Q: This site looks awkward for a binder: greasy strand residues sit among acidic and basic side chains, so a partner must bury oily surface without stranding a charge. The target is an antitoxin SocA-like Panacea domain-containing protein from a marine sediment metagenome, and the binder is an 89-residue minibinder.
Target sequence: MILEKLKNMIIYLIKRLDGVLSVKLNKLLWYCDFLHFKETSVSITGTQYVRLKYGPVPDNYERITSIMQPELLDEDEIEFDTERGIVGAQFTALVEPDKSLFSEKEMEVMNFIADTFRNYTSTEIKNKSHQETAYKKCEDGDIMSYEYAKDLSLSLIA
Starting binder sequence: SLLSSDASPAVQLAAELALQALRDQNPMAFLNSEELADLTEEEVEELGELLERIAEEADDEEFLMQVDELVYAMKRRWREYQAEKAAAQ

Folding the sequences together gives this model.
């Protein structure tokens, strides 16, 4: 059930954004779980996040997205640097999310996060995540504590 | 050697495999490899530093993010391999 909810949050965000780079998606997931925790004292998915040098990432992210391919996610190759042959992955979702897994509040958070960051580059969302207290209060390689979700710079309520 | 005269042959081979896995958008091919599993702890640290240096030279932040994720995953996977080997003995 916990993994199923995370897989469906991934699908939900990808569908709402009509495709998303893998390196951006993992920050969106972090913001969803931390904002929901800020507002309600529980996360959406129960996911643990690791602080990396370039921002928060779900623990075991590579395994989770690998399990979802090829049936749930399609991968489009995006050229980052044509001359060096550097490529990245843009995910598209092949199925609709199971919205019955989510409360109204959870969907409100996912919608808000997707819409807030729709036009951010991966660098821009990474830079914003670096300014968050939850990031600053740990070190690279640490599991990030939800106790600092209360200090997240975003709020559903203005 | 592909990347550095300082890197051991095992580290150089693992680095080539890691970079190919990223080009193929298939990091699990590297993470599940014997080339990773068979490294020493010192070689894993050397590999991480080498991959990070390569990514910094490319000066592309999305690639840096991909390498950052890969280095974390490879160190976690390597520790799992060592635990599996110890349990089998």
């Amino acid at each position: 059930m916990i993994l199923e909810k995370l897989k469906n949050m991934i699908i939900y965000l990808i569908k709402r954004l009509d495709g998303v780079l893998s390196v951006k998606l993992n920050k969106l997931l972090w913001y969803c779980d931390f904002l929901h925790f800020k507002e309600t004292s529980v996360s959406i998915t129960g996911t643990q996040y690791v602080r990396l040098k370039y921002g928060p990432v779900p623990d075991n992210y590579e395994r989770i997205t690998s399990i979802m391919q090829p049936e749930l996610l399609d991968e489009d190759e995006i050229e980052f640097d044509t001359e060096r042959g550097i490529v990245g992955a843009q995910f598209t979702a092949l199925v609709e999310p199971d919205k019955s897994l989510f409360s109204e509040k959870e969907m409100e958070v996912m919608n808000f996060i997707a819409d807030t960051f729709r036009n951010y580059t991966s660098t821009e969302i990474k830079n914003k995540s670096h300014q968050e207290t939850a990031y600053k209060k740990c070190e690279d390689g640490d599991i990030m504590s939800y106790e600092y979700a209360k200090d997240l710079s975003l709020s559903l309520i203005a | 050697s592909l990347l550095s005269s300082d890197a051991s042959p095992a580290v150089q081979l693992a680095a080539e495999l890691a970079l190919q896995a990223l080009r193929d958008q298939n990091p699990m091919a590297f993470l599940n490899s014997e080339e990773l599993a068979d490294l020493t702890e010192e070689e894993v640290e050397e590999l991480g530093e080498l991959l990070e240096r390569i990514a910094e030279e490319a000066d592309d932040e999305e690639f840096l993010m991909q390498v950052d994720e890969l280095v974390y995953a490879m160190k976690r996977r390597w520790r799992e391999y060592q635990a599996e080997k110890a349990a089998a003995q």
Where do the two meet?

A: Mostly along the binder's helix 5. There F63 meets the target's I86, Y72 lies against V50 and L52, and M65 reaches V23, Y54, S122 and K126. Charges ring this core: binder E61 pairs with K126, E80 with R63, and R76 with D59 and E62. In a loop, binder Q25 contacts E75, G88 and A89. All of this, outcomes included, comes from a structure prediction model rather than from measurement, and real binding may differ.

Q: Trial 1 makes two substitutions on helix 5 of the starting design, our first template: E62→Y and D68→M. Which is predicted to bind more tightly, the variant or the template?

A: The template, by a large margin. E62 touches F80 and S122, while D68 lies against L52, K53 and Y54 and hydrogen-bonds to the backbone of K53 and Y54. Neither new side chain is placed with confidence. Both substitutions remove an acid, which may cost polar contacts, but the pair can't be separated here. The template stays.

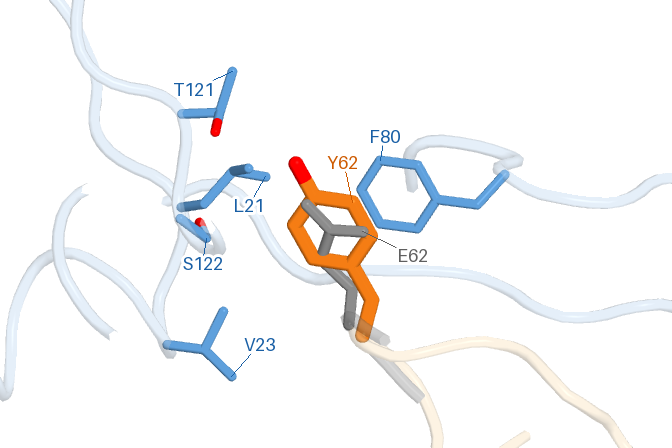
Close-up of E62→Y, with the old side chain in gray, the new one in orange and target residues including V23, F80 and S122 in blue. In every panel, a dashed line is a polar contact in that particular model; the text counts only contacts that most of the models share.

Q: Trial 2 combines R23→A on helix 1 with L64→F on helix 5. Does the variant lose or gain predicted affinity?

A: It loses a great deal. The contacts don't explain why: residue 23 grazes E77 and V87 before and after, and residue 64 rests on Y54 either way. The fault could lie with either substitution, or with something outside the interface. The template is unchanged.

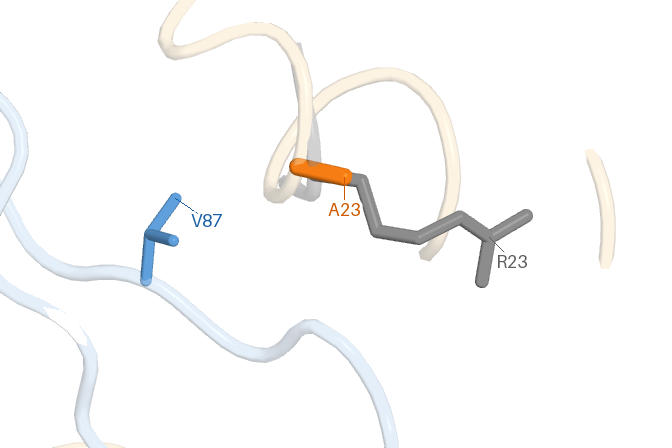
Close-up of R23→A beside target residue V87.

Q: Trial 3 pairs E62→D with A73→M, both on helix 5. Would the binder be expected to bind better or worse?

A: Worse. D62 keeps F80 and now hydrogen-bonds to S122, and M73 still touches the target's E62, as A73 does. Binder L19 and L22 even gain contact with I86, and R23 gains a hydrogen bond to the backbone of R84. So the contact list looks richer while the predicted binding drops, and it offers no explanation. Neither substitution is carried forward.

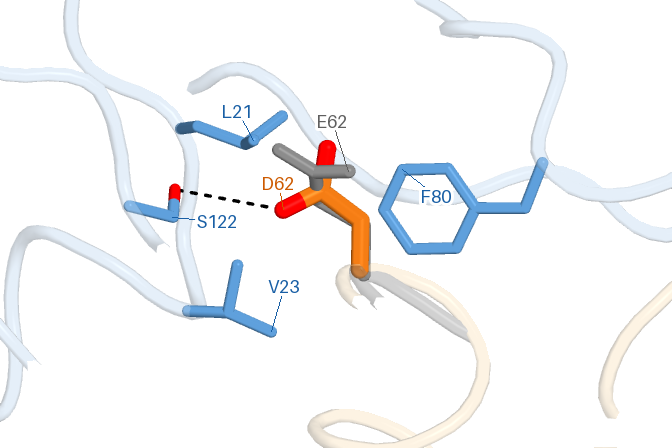
Close-up of E62→D in the variant that also carries A73→M, with target residues V23, F80 and S122.

Q: Trial 4 is R77→L, further along helix 5. Which binds more tightly in the model?

A: The template does. R77 sits near the target's R63, a pairing of like charges, so removing it might seem helpful. Yet L77 hardly reaches R63, and binder M28 loses its own contact with that arginine. Perhaps R77 does something useful that the contacts don't show. The arginine stays.

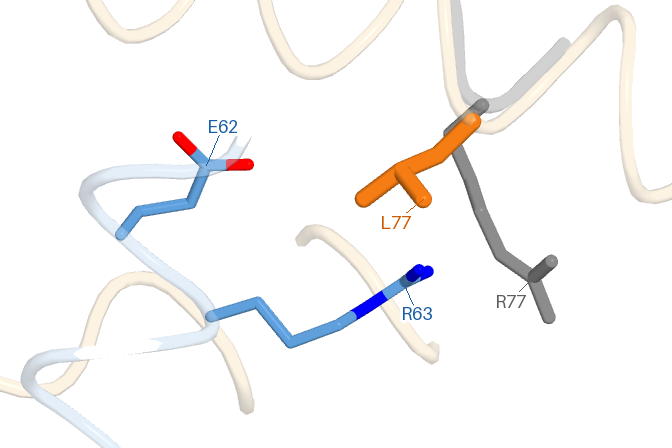
Close-up of R77→L near target residues E62 and R63.

Q: Trial 5 is D68→N. Does it lose or gain predicted affinity?

A: Neither; the two look equivalent. D68 touches L52, K53 and Y54 and hydrogen-bonds to the backbone of K53 and Y54, whereas N68 keeps only the contact with Y54. Elsewhere, Q25 loses A89 and E61 loses Y54, but E69 gains a salt bridge with K27, which may offset the losses. With no predicted gain, D68 remains in the template.

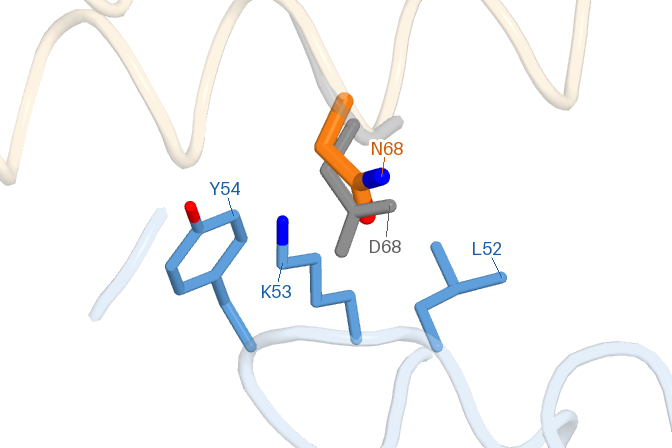
Close-up of D68→N beside target residues L52, K53 and Y54.

Q: Trial 6 is L31→Q, on helix 2. Better or worse, by prediction?

A: Neither; it should be similar. L31 leans on the target's E62, and Q31 makes no lasting contact. An oily side chain probably gains little from a charged neighbor, so losing this contact may cost little. L31 stays.

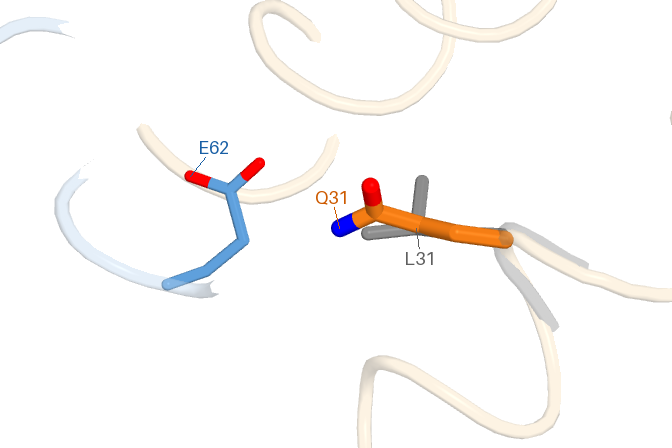
Close-up of L31→Q near target residue E62.

Q: Trial 7 is M65→L, in the middle of the helix 5 contact surface. Which is the tighter binder in the model?

A: The template, by a wide margin. M65 touches V23, Y54, S122 and K126 at once, while L65 can't be placed reliably. Both side chains are oily, so the difference may be one of shape: leucine is shorter and branched, and may not span the same neighbors. M65 is kept.

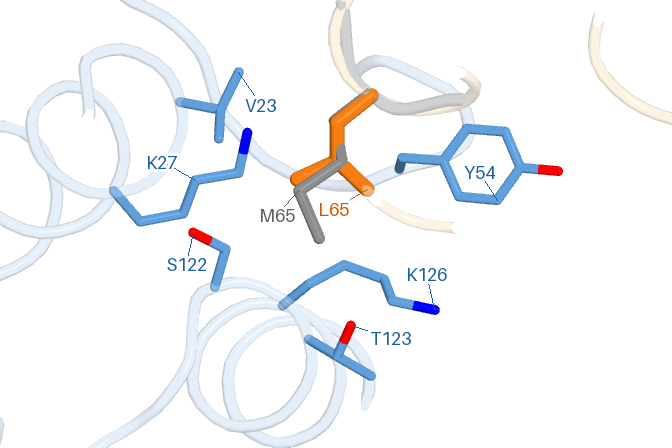
Close-up of M65→L among target residues V23, Y54, S122 and K126.

Q: Trial 8 tests E62→D alone. Does the variant lose or gain predicted affinity?

A: Neither loss nor gain. D62 still touches F80 but gives up S122. The acid is retained and only shortened, which may be why little changes. This also casts suspicion on A73→M in trial 3, or on the combination, since E62→D by itself appears harmless on the same template. E62 stays.

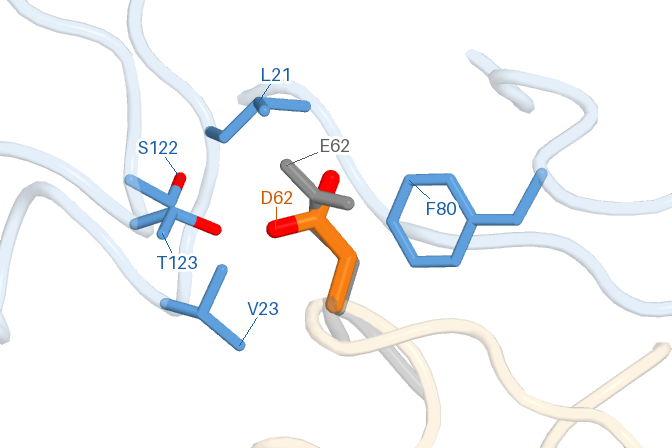
Close-up of E62→D alone, with target residues V23, F80 and S122.

Q: Trial 9 is D60→E, in the loop just before helix 5. Is binding expected to be better or worse?

A: Better. D60 touches F80, while E60 touches I86 instead. Q25 loses E75 and E62 loses S122, so the gain isn't a matter of more contacts. The longer side chain may simply reach oily surface that aspartate can't. E60 enters the template.

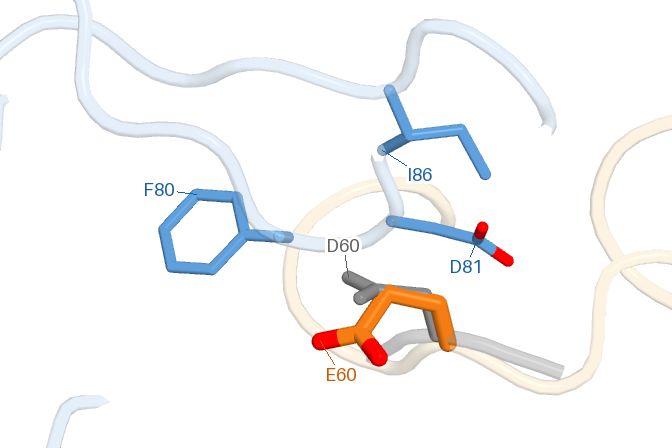
Close-up of D60→E beside target residues F80, D81 and I86.

Q: Trial 10 puts R23→F and Y72→K onto that template. Which is predicted to bind more tightly?

A: The template, by far. R23 only brushes E77, G85 and V87, but Y72 lies against V50 and L52. Neither replacement settles into a reliable position. A charged lysine is a poor match for those two oily residues, which may account for much of the loss, though R23→F could contribute. Both are dropped.

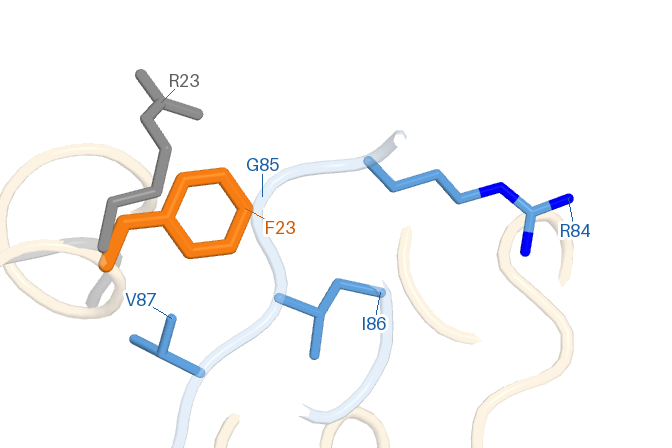
Close-up of R23→F, laid onto the earlier design's pose, near target residues R84, G85, I86 and V87.

Q: Trial 11 combines L50→E on helix 4 with L64→K on helix 5. Is predicted affinity lost or gained?

A: Gained. Residue 50 has no steady target contact before or after. K64 still rests on Y54, perhaps because lysine keeps a long carbon chain beneath its charge. Binder E56 gains a hydrogen bond to Y54, while E61 loses one to T123. The trial can't say which substitution matters, so E50 and K64 join E60 in the template together.

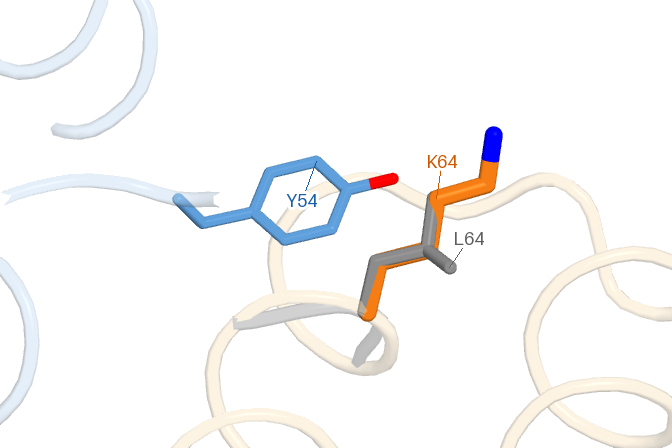
Close-up of L64→K against target residue Y54.

Q: Trial 12 brings back E62→D, now with Y72→F. Better or worse in the model?

A: Worse. D62 keeps F80 but loses G88, and F72 still covers V50 and L52. Q25 gives up G88 and its hydrogen bond to the backbone of V87, taking E75 instead, and R76 no longer touches N60. Those losses may matter, but they can't be pinned on either substitution. The template stands.

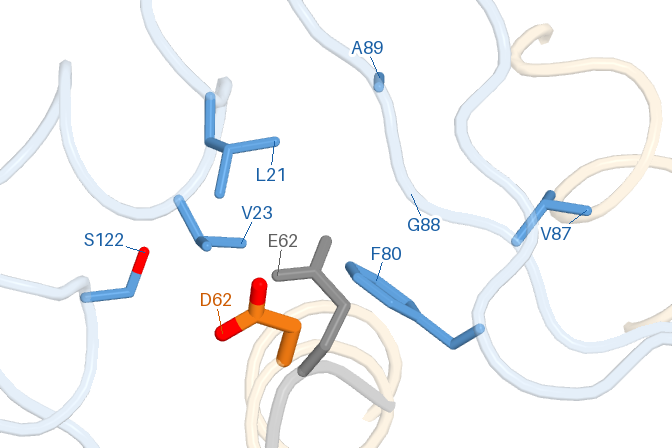
Close-up of E62→D in the variant that also carries Y72→F, with target residues F80, G88 and S122.

Q: Trial 13 is F63→K. Which binds more tightly, by prediction?

A: The template, by a large margin. F63 sits on I86, and K63 finds no steady partner. Trading an oily ring for a charge likely forfeits that hydrophobic contact. Q25 also loses G88 and its hydrogen bonds to the backbone of V87 and A89. New contacts from E61 and E62 don't make up for this. F63 remains.

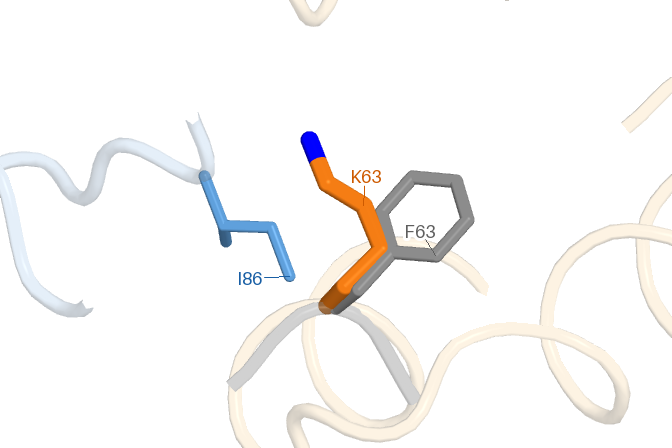
Close-up of F63→K near target residue I86.

Q: Trial 14 is L22→F, on helix 1. Does it lose or gain predicted affinity?

A: It loses affinity. Residue 22 only skims V87 in either form, so its own contact explains little. The change shows up at Q25, which loses V87 and G88, including a hydrogen bond to V87's backbone, and picks up E75. The bulkier ring may disturb its surroundings. L22 is retained.

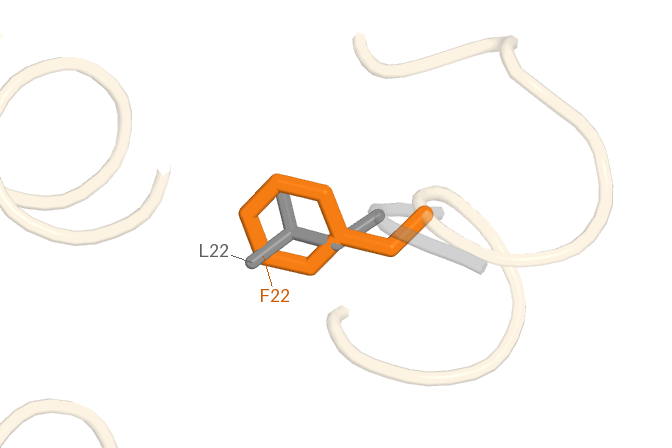
Close-up of L22→F, with no target residue close enough to be drawn.

Q: Trial 15 makes two loop substitutions, Q25→L and E60→I. Would the binder be expected to bind better or worse?

A: Better. Q25 hydrogen-bonds to the backbone of V87 and A89; L25 gives that up but touches E75, E77, V87, G88 and A89. I60 keeps F80 and I86 and adds D81. Oily side chains probably suit V87, F80 and I86, though the two effects can't be separated. Both are carried forward.

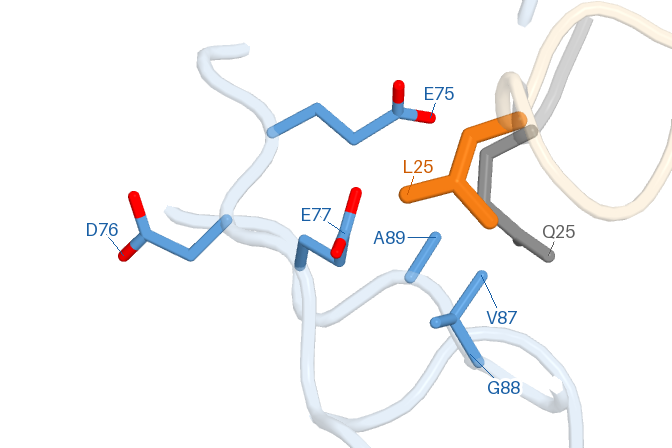
Close-up of Q25→L among target residues E75, E77, V87, G88 and A89.

Q: Where does that leave the design?

A: The best design overall carries Q25→L, L50→E, D60→I and L64→K, and is predicted to bind far better than the start.
Final binder sequence: SLLSSDASPAVQLAAELALQALRDLNPMAFLNSEELADLTEEEVEELGEELERIAEEADIEEFKMQVDELVYAMKRRWREYQAEKAAAQ

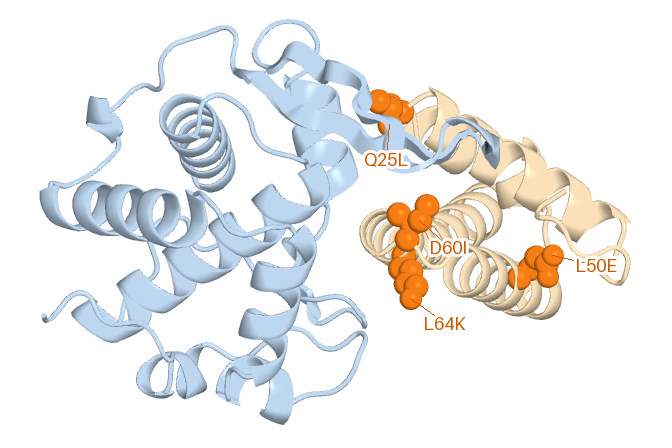
The whole final complex, with the target in pale blue, the binder in pale orange and the side chains that differ from the start as orange spheres.

Q: So what does this target want from a binder?

A: The predictions favor an oily core on helix 5. Position 63 wants an aromatic rather than a charge against I86, and 65 wants methionine, since even leucine fails. Position 72 probably needs its tyrosine over V50 and L52, though both replacements there came with a partner. In the loops, 60 gains from a longer side chain, and isoleucine there with leucine at 25 looks better still, as a pair.

Position 64 can take a lysine against Y54, at least alongside E50. Positions 31, 62 and 68 tolerate a mild polar swap, with no predicted gain. Avoid bulk at 22, leucine at 77 and, more tentatively, methionine at 73. The charge pairs E61 with K126, E80 with R63, and R76 with D59 and E62 persist in the final model, but no trial tests them directly, so keeping them is prudent rather than proven.